# Minibinder designs against a Halanaerobiales acylphosphatase

The target is an acylphosphatase from Halanaerobiales.

Target sequence: MESKVRKHLYISGHVQGVGFRWYTNQQANNLGITGWVKNLNDGRVEAVLVGDKLKVNKMIDLIKQGSPLSEVEDLEIIDEEFQDEFSKFKVKY

Starting minibinder: QFFSKEEALRILREKLRKYRRKLRRLRRKRRREKDPKKRRDLRNQAKQYERAIRVVERLLAIVAAVNDGDEETVKKLNKLVIMLLDDDDDI

Backbone model:
Amino acid sequence: MESKVRKHLYISGHVQGVGFRWYTNQQANNLGITGWVKNLNDGRVEAVLVGDKLKVNKMIDLIKQGSPLSEVEDLEIIDEEFQDEFSKFKVKY
Amino acid sequence: QFFSKEEALRILREKLRKYRRKLRRLRRKRRREKDPKKRRDLRNQAKQYERAIRVVERLLAIVAAVNDGDEETVKKLNKLVIMLLDDDDDI
């Protein structure tokens, strides 16, 4: 059994227009995580992270830290059933 | 890869103009919107850009004041400018 996970995140704070999606994309690529990140109309950022359990947990720690110009105030994490549906990590618009 | 001081200032000024335009569009859209939930979402988006504008304004002032010989600060500022350049957001 593989230790792959799918996590769905909602990120609140000062997270739009401050390089957060670029930061998330860079960290995901460095860790070999697939999925996506996008800005929501309510001011939050939404992300789906798919990959090795330990790498995804590391990614979540990096997201909590946030990009240098951002301020993450809250993070909601939803565990979802793993599906090997993404070939790369993308910034969605 | 690394921008001169002049190029960094140009990039930041253009980003500031772009964010100010986005903020104006959000405020216009909110004035016309009747649905309370959508009005709140637009207000929250506008707040994001108000804060982002202050960040860009502060960064612009720092870049303008940087000493040419402070290589470490110049490198850090270039990384931030690149990060903002790649964070394109159409609203």

All structures and outcomes here are computed predictions, and none reflects a measured affinity.

## Design 1: F2M

Binder F2 sits in the N-terminal loop and makes no persistent contact with the target. With methionine there, predicted binding is improved, and F2M becomes the current lead. M2 does not engage the target either, so the contacts leave the gain unexplained.

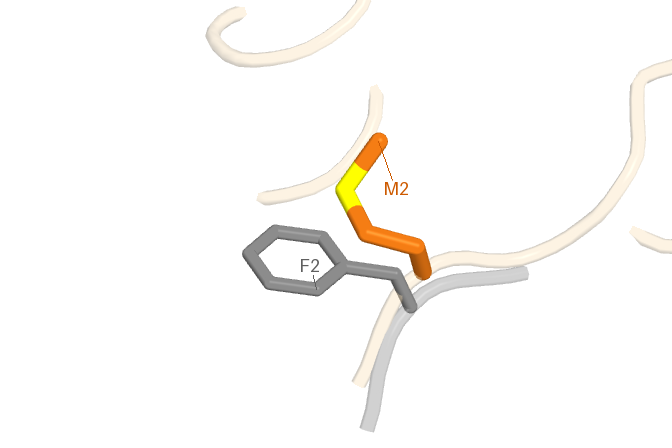
F2M, with no target residue near enough to draw; close-ups show the old side chain in gray, the new one in orange and target residues in blue. The close-ups each come from a single predicted structure, whose polar contacts are dashed; the discussion ignores those that don't recur across predictions.

## Design 2: Y19F

Binder Y19, on helix 1, rests against target G17 and hydrogen-bonds to its backbone. Y19F underperforms the current lead in silico and is dropped. The ring still meets G17, but the hydrogen bond disappears with the hydroxyl, which suggests that this polar contact matters.

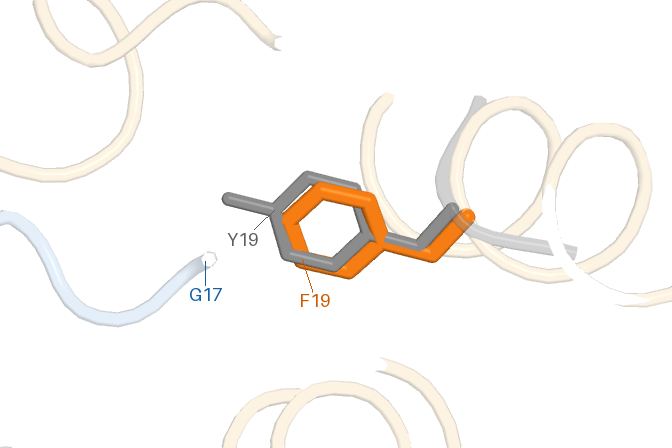
Y19F beside target G17.

## Design 3: R51Q

In the current lead, binder R51 on helix 2 lies against target H14. Glutamine leaves predicted binding essentially unchanged and is not adopted. Q51 keeps the H14 contact, while binder Q48 loses a hydrogen bond to the backbone of target G43. Arginine's positive charge appears to contribute little here.

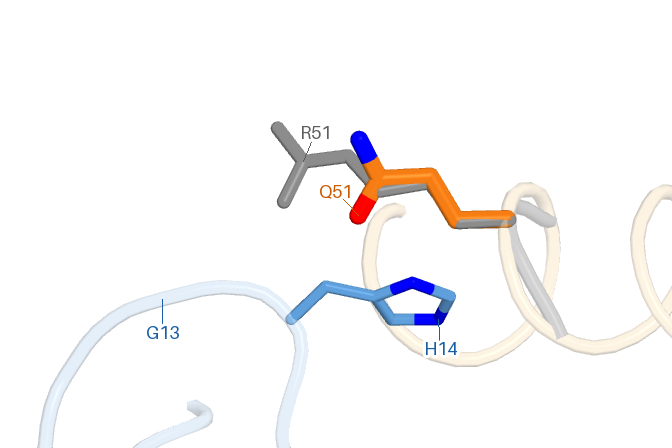
R51Q with target G13 and H14.

## Design 4: Y19K

Lysine replaces the binder tyrosine that both touches and hydrogen-bonds to target G17. The substitution is computed to be unfavorable, so Y19 stays. K19 bonds to the G17 backbone but lacks the ring's packing, and binder Q48 loses its packing against target G43. Together with Y19F, this suggests that the position needs both a ring and a hydrogen-bond donor.

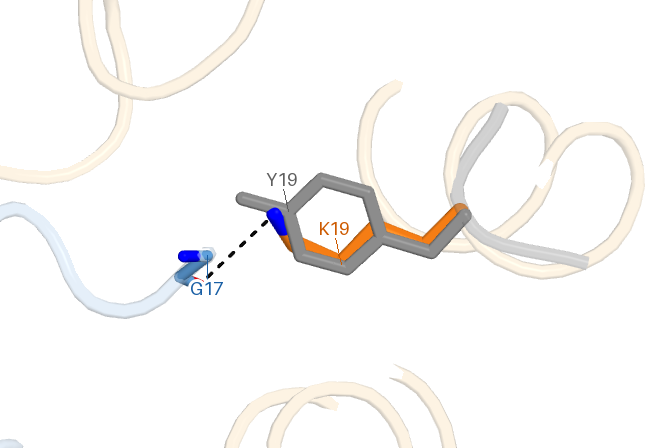
Y19K beside target G17.

## Design 5: R51F

Binder R51, whose only partner is target H14, becomes phenylalanine. Predicted binding is greatly improved, and the current lead is now F2M+R51F.

F51 keeps H14 and also reaches target V18 and E71. Elsewhere, binder Q45 and D87 gain hydrogen bonds to the backbones of target N41 and F20, respectively. Two others are lost, from binder Q48 to the target G43 backbone and from the binder A52 backbone to target H14. The likely source of the gain is the broad, nonpolar ring, which covers a patch that neither arginine nor glutamine spans.

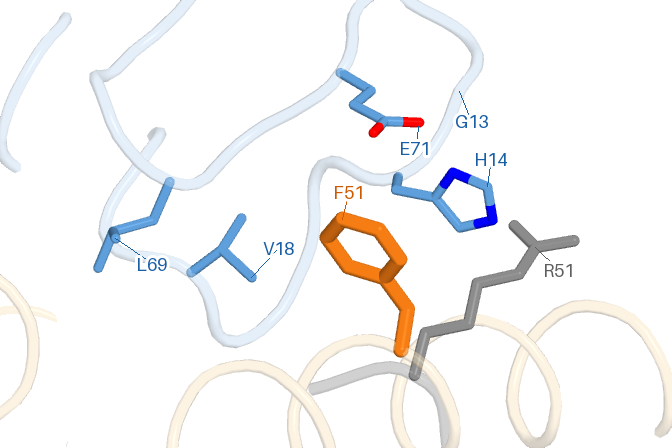
R51F with target G13, H14, V18, L69 and E71.

## Design 6: K75A

Binder K75 is on helix 3 and has no lasting contact with the target. Trimming it to alanine is computed to be about neutral, and the current lead stands. A75 has no target partner either, consistent with a position outside the interface.

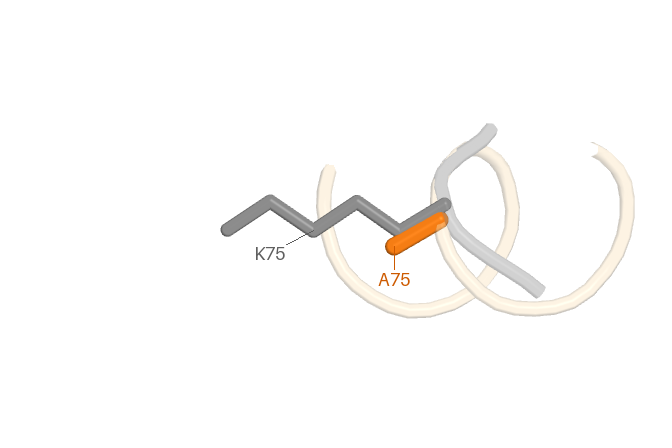
K75A, with no target residue close enough to show.

## Design 7: A52Y

Binder A52, on helix 2, sets its methyl group against target G17. Tyrosine is expected to reduce affinity sharply and is discarded. The complex can no longer be modelled reliably, so no contacts can be assigned to Y52. Plausibly, the helix sits so close to the target's glycine that a large ring has no room.

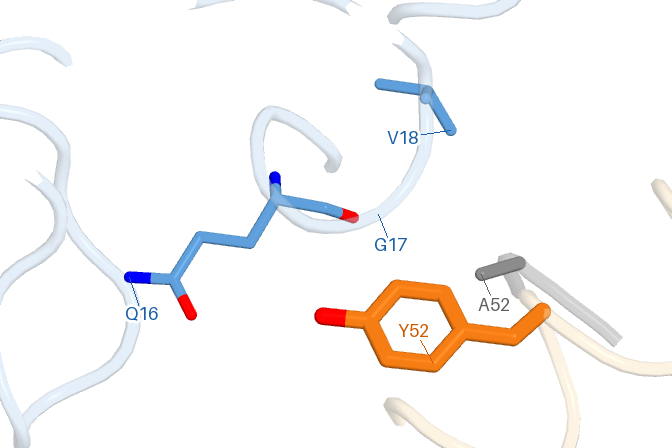
A52Y with target Q16, G17 and V18.

## Design 8: F51Y

This substitution adds a hydroxyl to the binder ring that touches target H14, V18 and E71. Predicted binding is about the same, and F51 is retained. Y51 meets the same residues, suggesting that the ring does the work and the hydroxyl is merely tolerated.

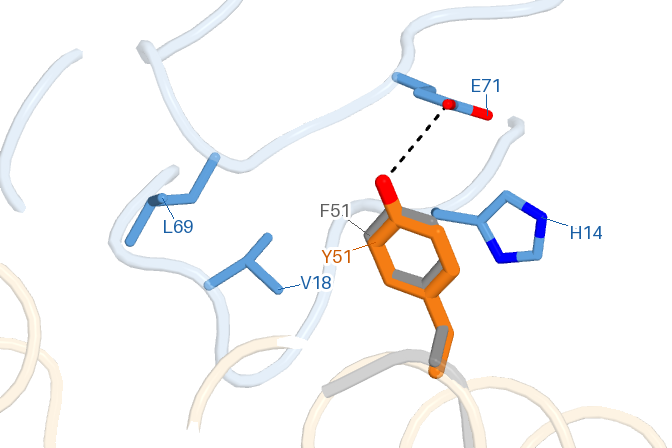
F51Y with target H14, V18, L69 and E71.

## Design 9: F51M

Methionine takes the place of binder F51 at the target's H14, V18 and E71 patch. The design underperforms in silico and is set aside. M51 reaches only H14, and binder Q45 loses its hydrogen bond to the target N41 backbone. Hydrophobicity alone seems insufficient: among the side chains tried here, only the aromatic ones span the patch.

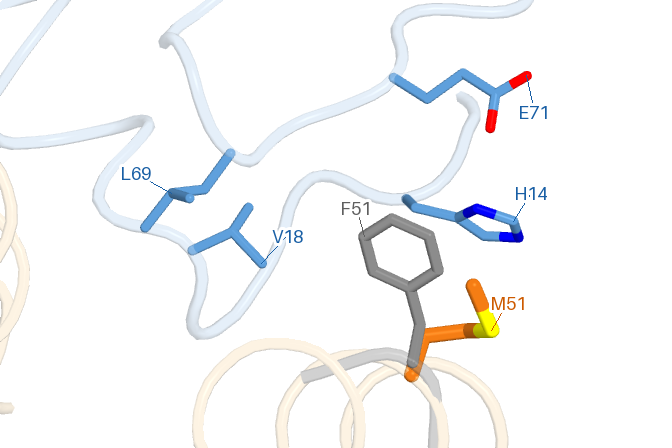
F51M with target H14, V18, L69 and E71.

## Design 10: D86N

Binder D86, on helix 3, touches target W22 and forms a hydrogen bond with it. Asparagine is expected to enhance affinity, making F2M+R51F+D86N the current lead. N86 stays against W22 without the hydrogen bond, and binder I82 now contacts the same tryptophan. A neutral amide may be easier to bury beside the indole than a carboxylate, and the added nonpolar contact may also help.

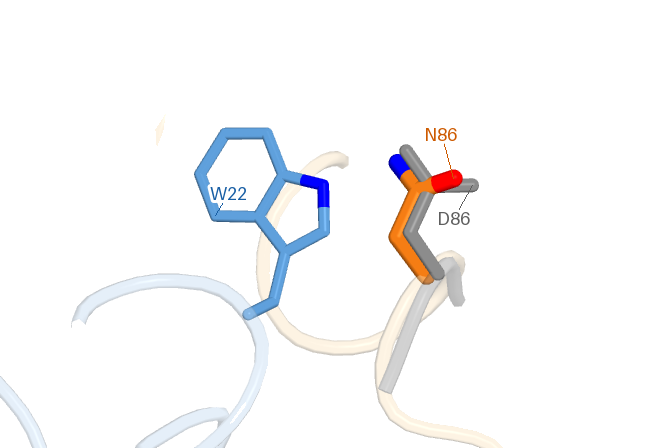
D86N beside target W22.

## Design 11: M83F

Binder M83, on helix 3, nestles among target G19, W22 and P68. Phenylalanine reduces predicted binding and is not carried forward. F83 keeps W22 and P68 and picks up target Y23, but loses G19. On helix 2, binder N44 and Q45 also lose their hydrogen bonds to the backbones of target D42 and N41. The rigid ring may fit this site less well than flexible methionine, shifting the binder enough to disturb distant contacts.

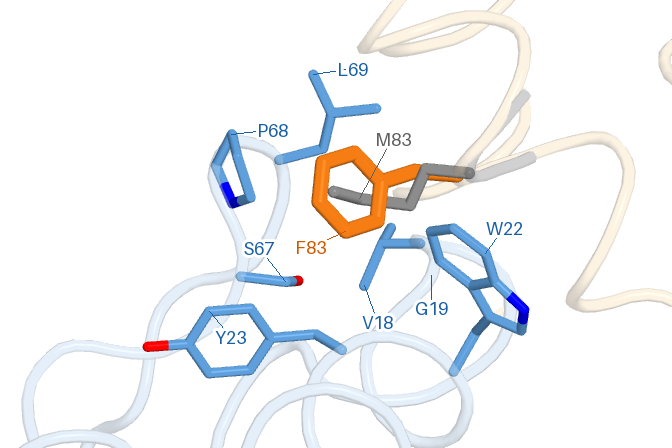
M83F with target V18, G19, W22, Y23, S67, P68 and L69.

## Design 12: K75A

Binder K75, still without a target partner, is changed to alanine again, now in the lead containing D86N. Predicted binding is effectively unchanged, and the lysine stays. As before, A75 makes no regular contact with the target.

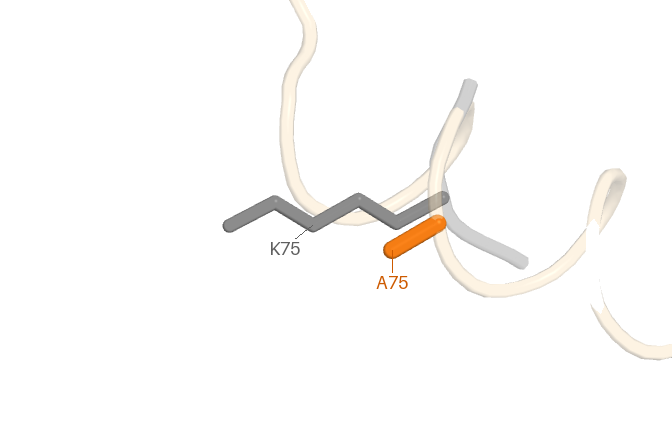
K75A, with no target residue within drawing range.

## Design 13: D89P

Binder D89, in the C-terminal loop, forms a salt bridge with target R21. Proline performs on a par with the current lead in silico and is not kept.

P89 makes no sustained target contact, while binder D87 gains one with target G17. Binder D41 loses its contact with target N41 and sits near the like charge of target D42. The hydrogen bonds from binder N44 and Q45 to the target backbone also disappear. The D89 salt bridge seems dispensable, perhaps because D87 also pairs with R21, though the contacts do not explain why the other losses cost so little.

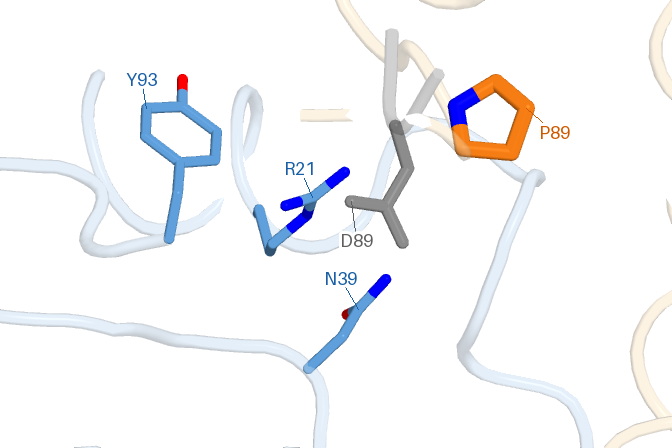
D89P with target R21, N39 and Y93.

## Design 14: D87E

Binder D87, in the loop after helix 3, touches target G19, hydrogen-bonds to its backbone and forms a salt bridge with target R21. Lengthening it to glutamate makes no clear difference to predicted binding, so D87 remains. E87 preserves these interactions and adds target G17, while binder M83 gains contact with target L69. Either acid appears able to serve here.

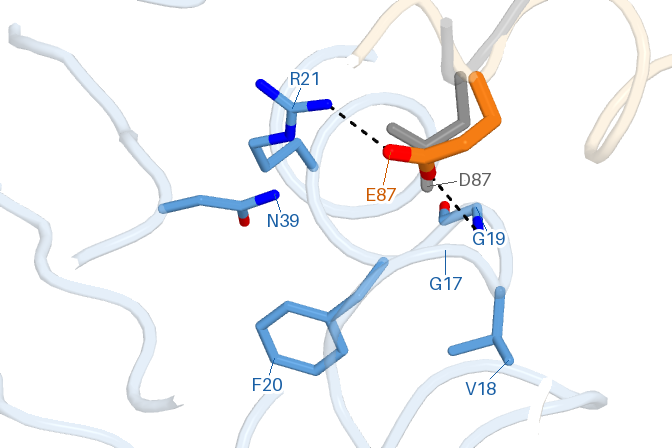
D87E with target G17, V18, G19, F20, R21 and N39.

## Design 15: K76R

Binder K76, on helix 3, does not consistently touch the target. Arginine is computed to be neither favorable nor unfavorable, and the current lead is kept. R76 preserves the charge and finds no target partner, which probably accounts for the result.

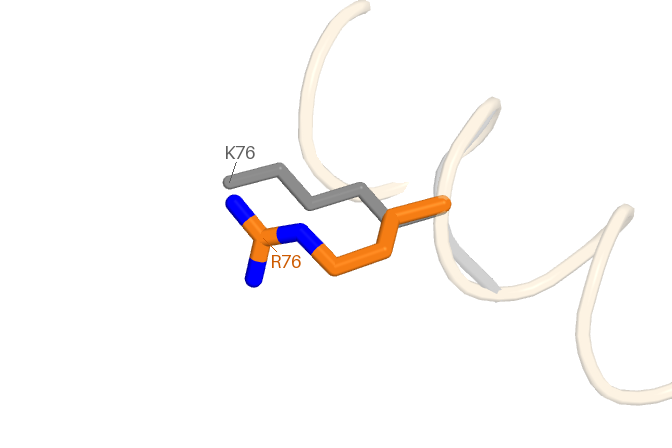
K76R, with no target residue near enough to appear.

## Design 16: K38I

Binder K38 lies on helix 2 without a stable target contact. Predicted binding holds about level with isoleucine, which is not adopted. I38 also stays clear of the target, so its nonpolar surface presumably has nothing there to bury against.

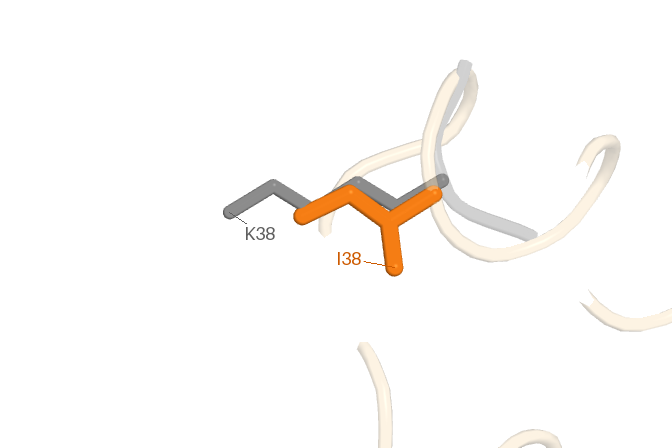
K38I, with no target residue close enough to draw.

## Final design and what the target favors

The best design is F2M+R51F+D86N. It far outperforms the starting minibinder in silico, and its interface is predicted with confidence.

Final sequence: QMFSKEEALRILREKLRKYRRKLRRLRRKRRREKDPKKRRDLRNQAKQYEFAIRVVERLLAIVAAVNDGDEETVKKLNKLVIMLLNDDDDI

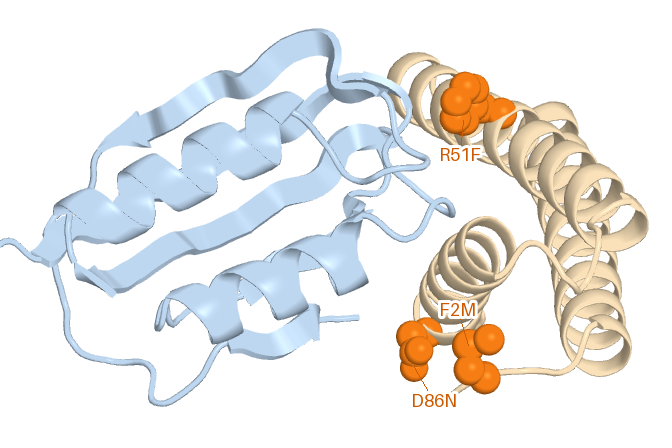
The final complex, with the target in pale blue, the binder in pale orange and the side chains that differ from the start as orange spheres.

The predictions favor a binder that fits closely around the target's G13–G19 segment and satisfies its backbone. Binder position 19 prefers tyrosine, which offers target G17 both packing and a hydrogen bond. Position 51 prefers an aromatic ring, phenylalanine or tyrosine, across target H14, V18 and E71, and placing a ring there gives the largest predicted gain. Its neighbor at 52 probably needs to stay small.

Around target W22, the predictions favor methionine over phenylalanine at binder position 83 and neutral asparagine over aspartate at 86. Either acid at 87 links the target G19 backbone and R21, while the second salt bridge from 89 appears optional.

Other modelled contacts have not been tested by substitution. Binder Q48 hydrogen-bonds to the backbones of target G13, V15 and Q16, and binder D41, N44 and Q45 meet the target's N41–D42 loop. Binder V55, L80 and L84 together cover target V18, P68 and L69 with nonpolar side chains.

The predictions argue against bulky rings at binder positions 52 and 83, giving up the ring at 51, and removing either the ring or the hydroxyl at 19. Substitutions away from the interface, at 38, 75 and 76, bring no predicted benefit. M2 is the exception, and its unexplained gain offers no rule to build on.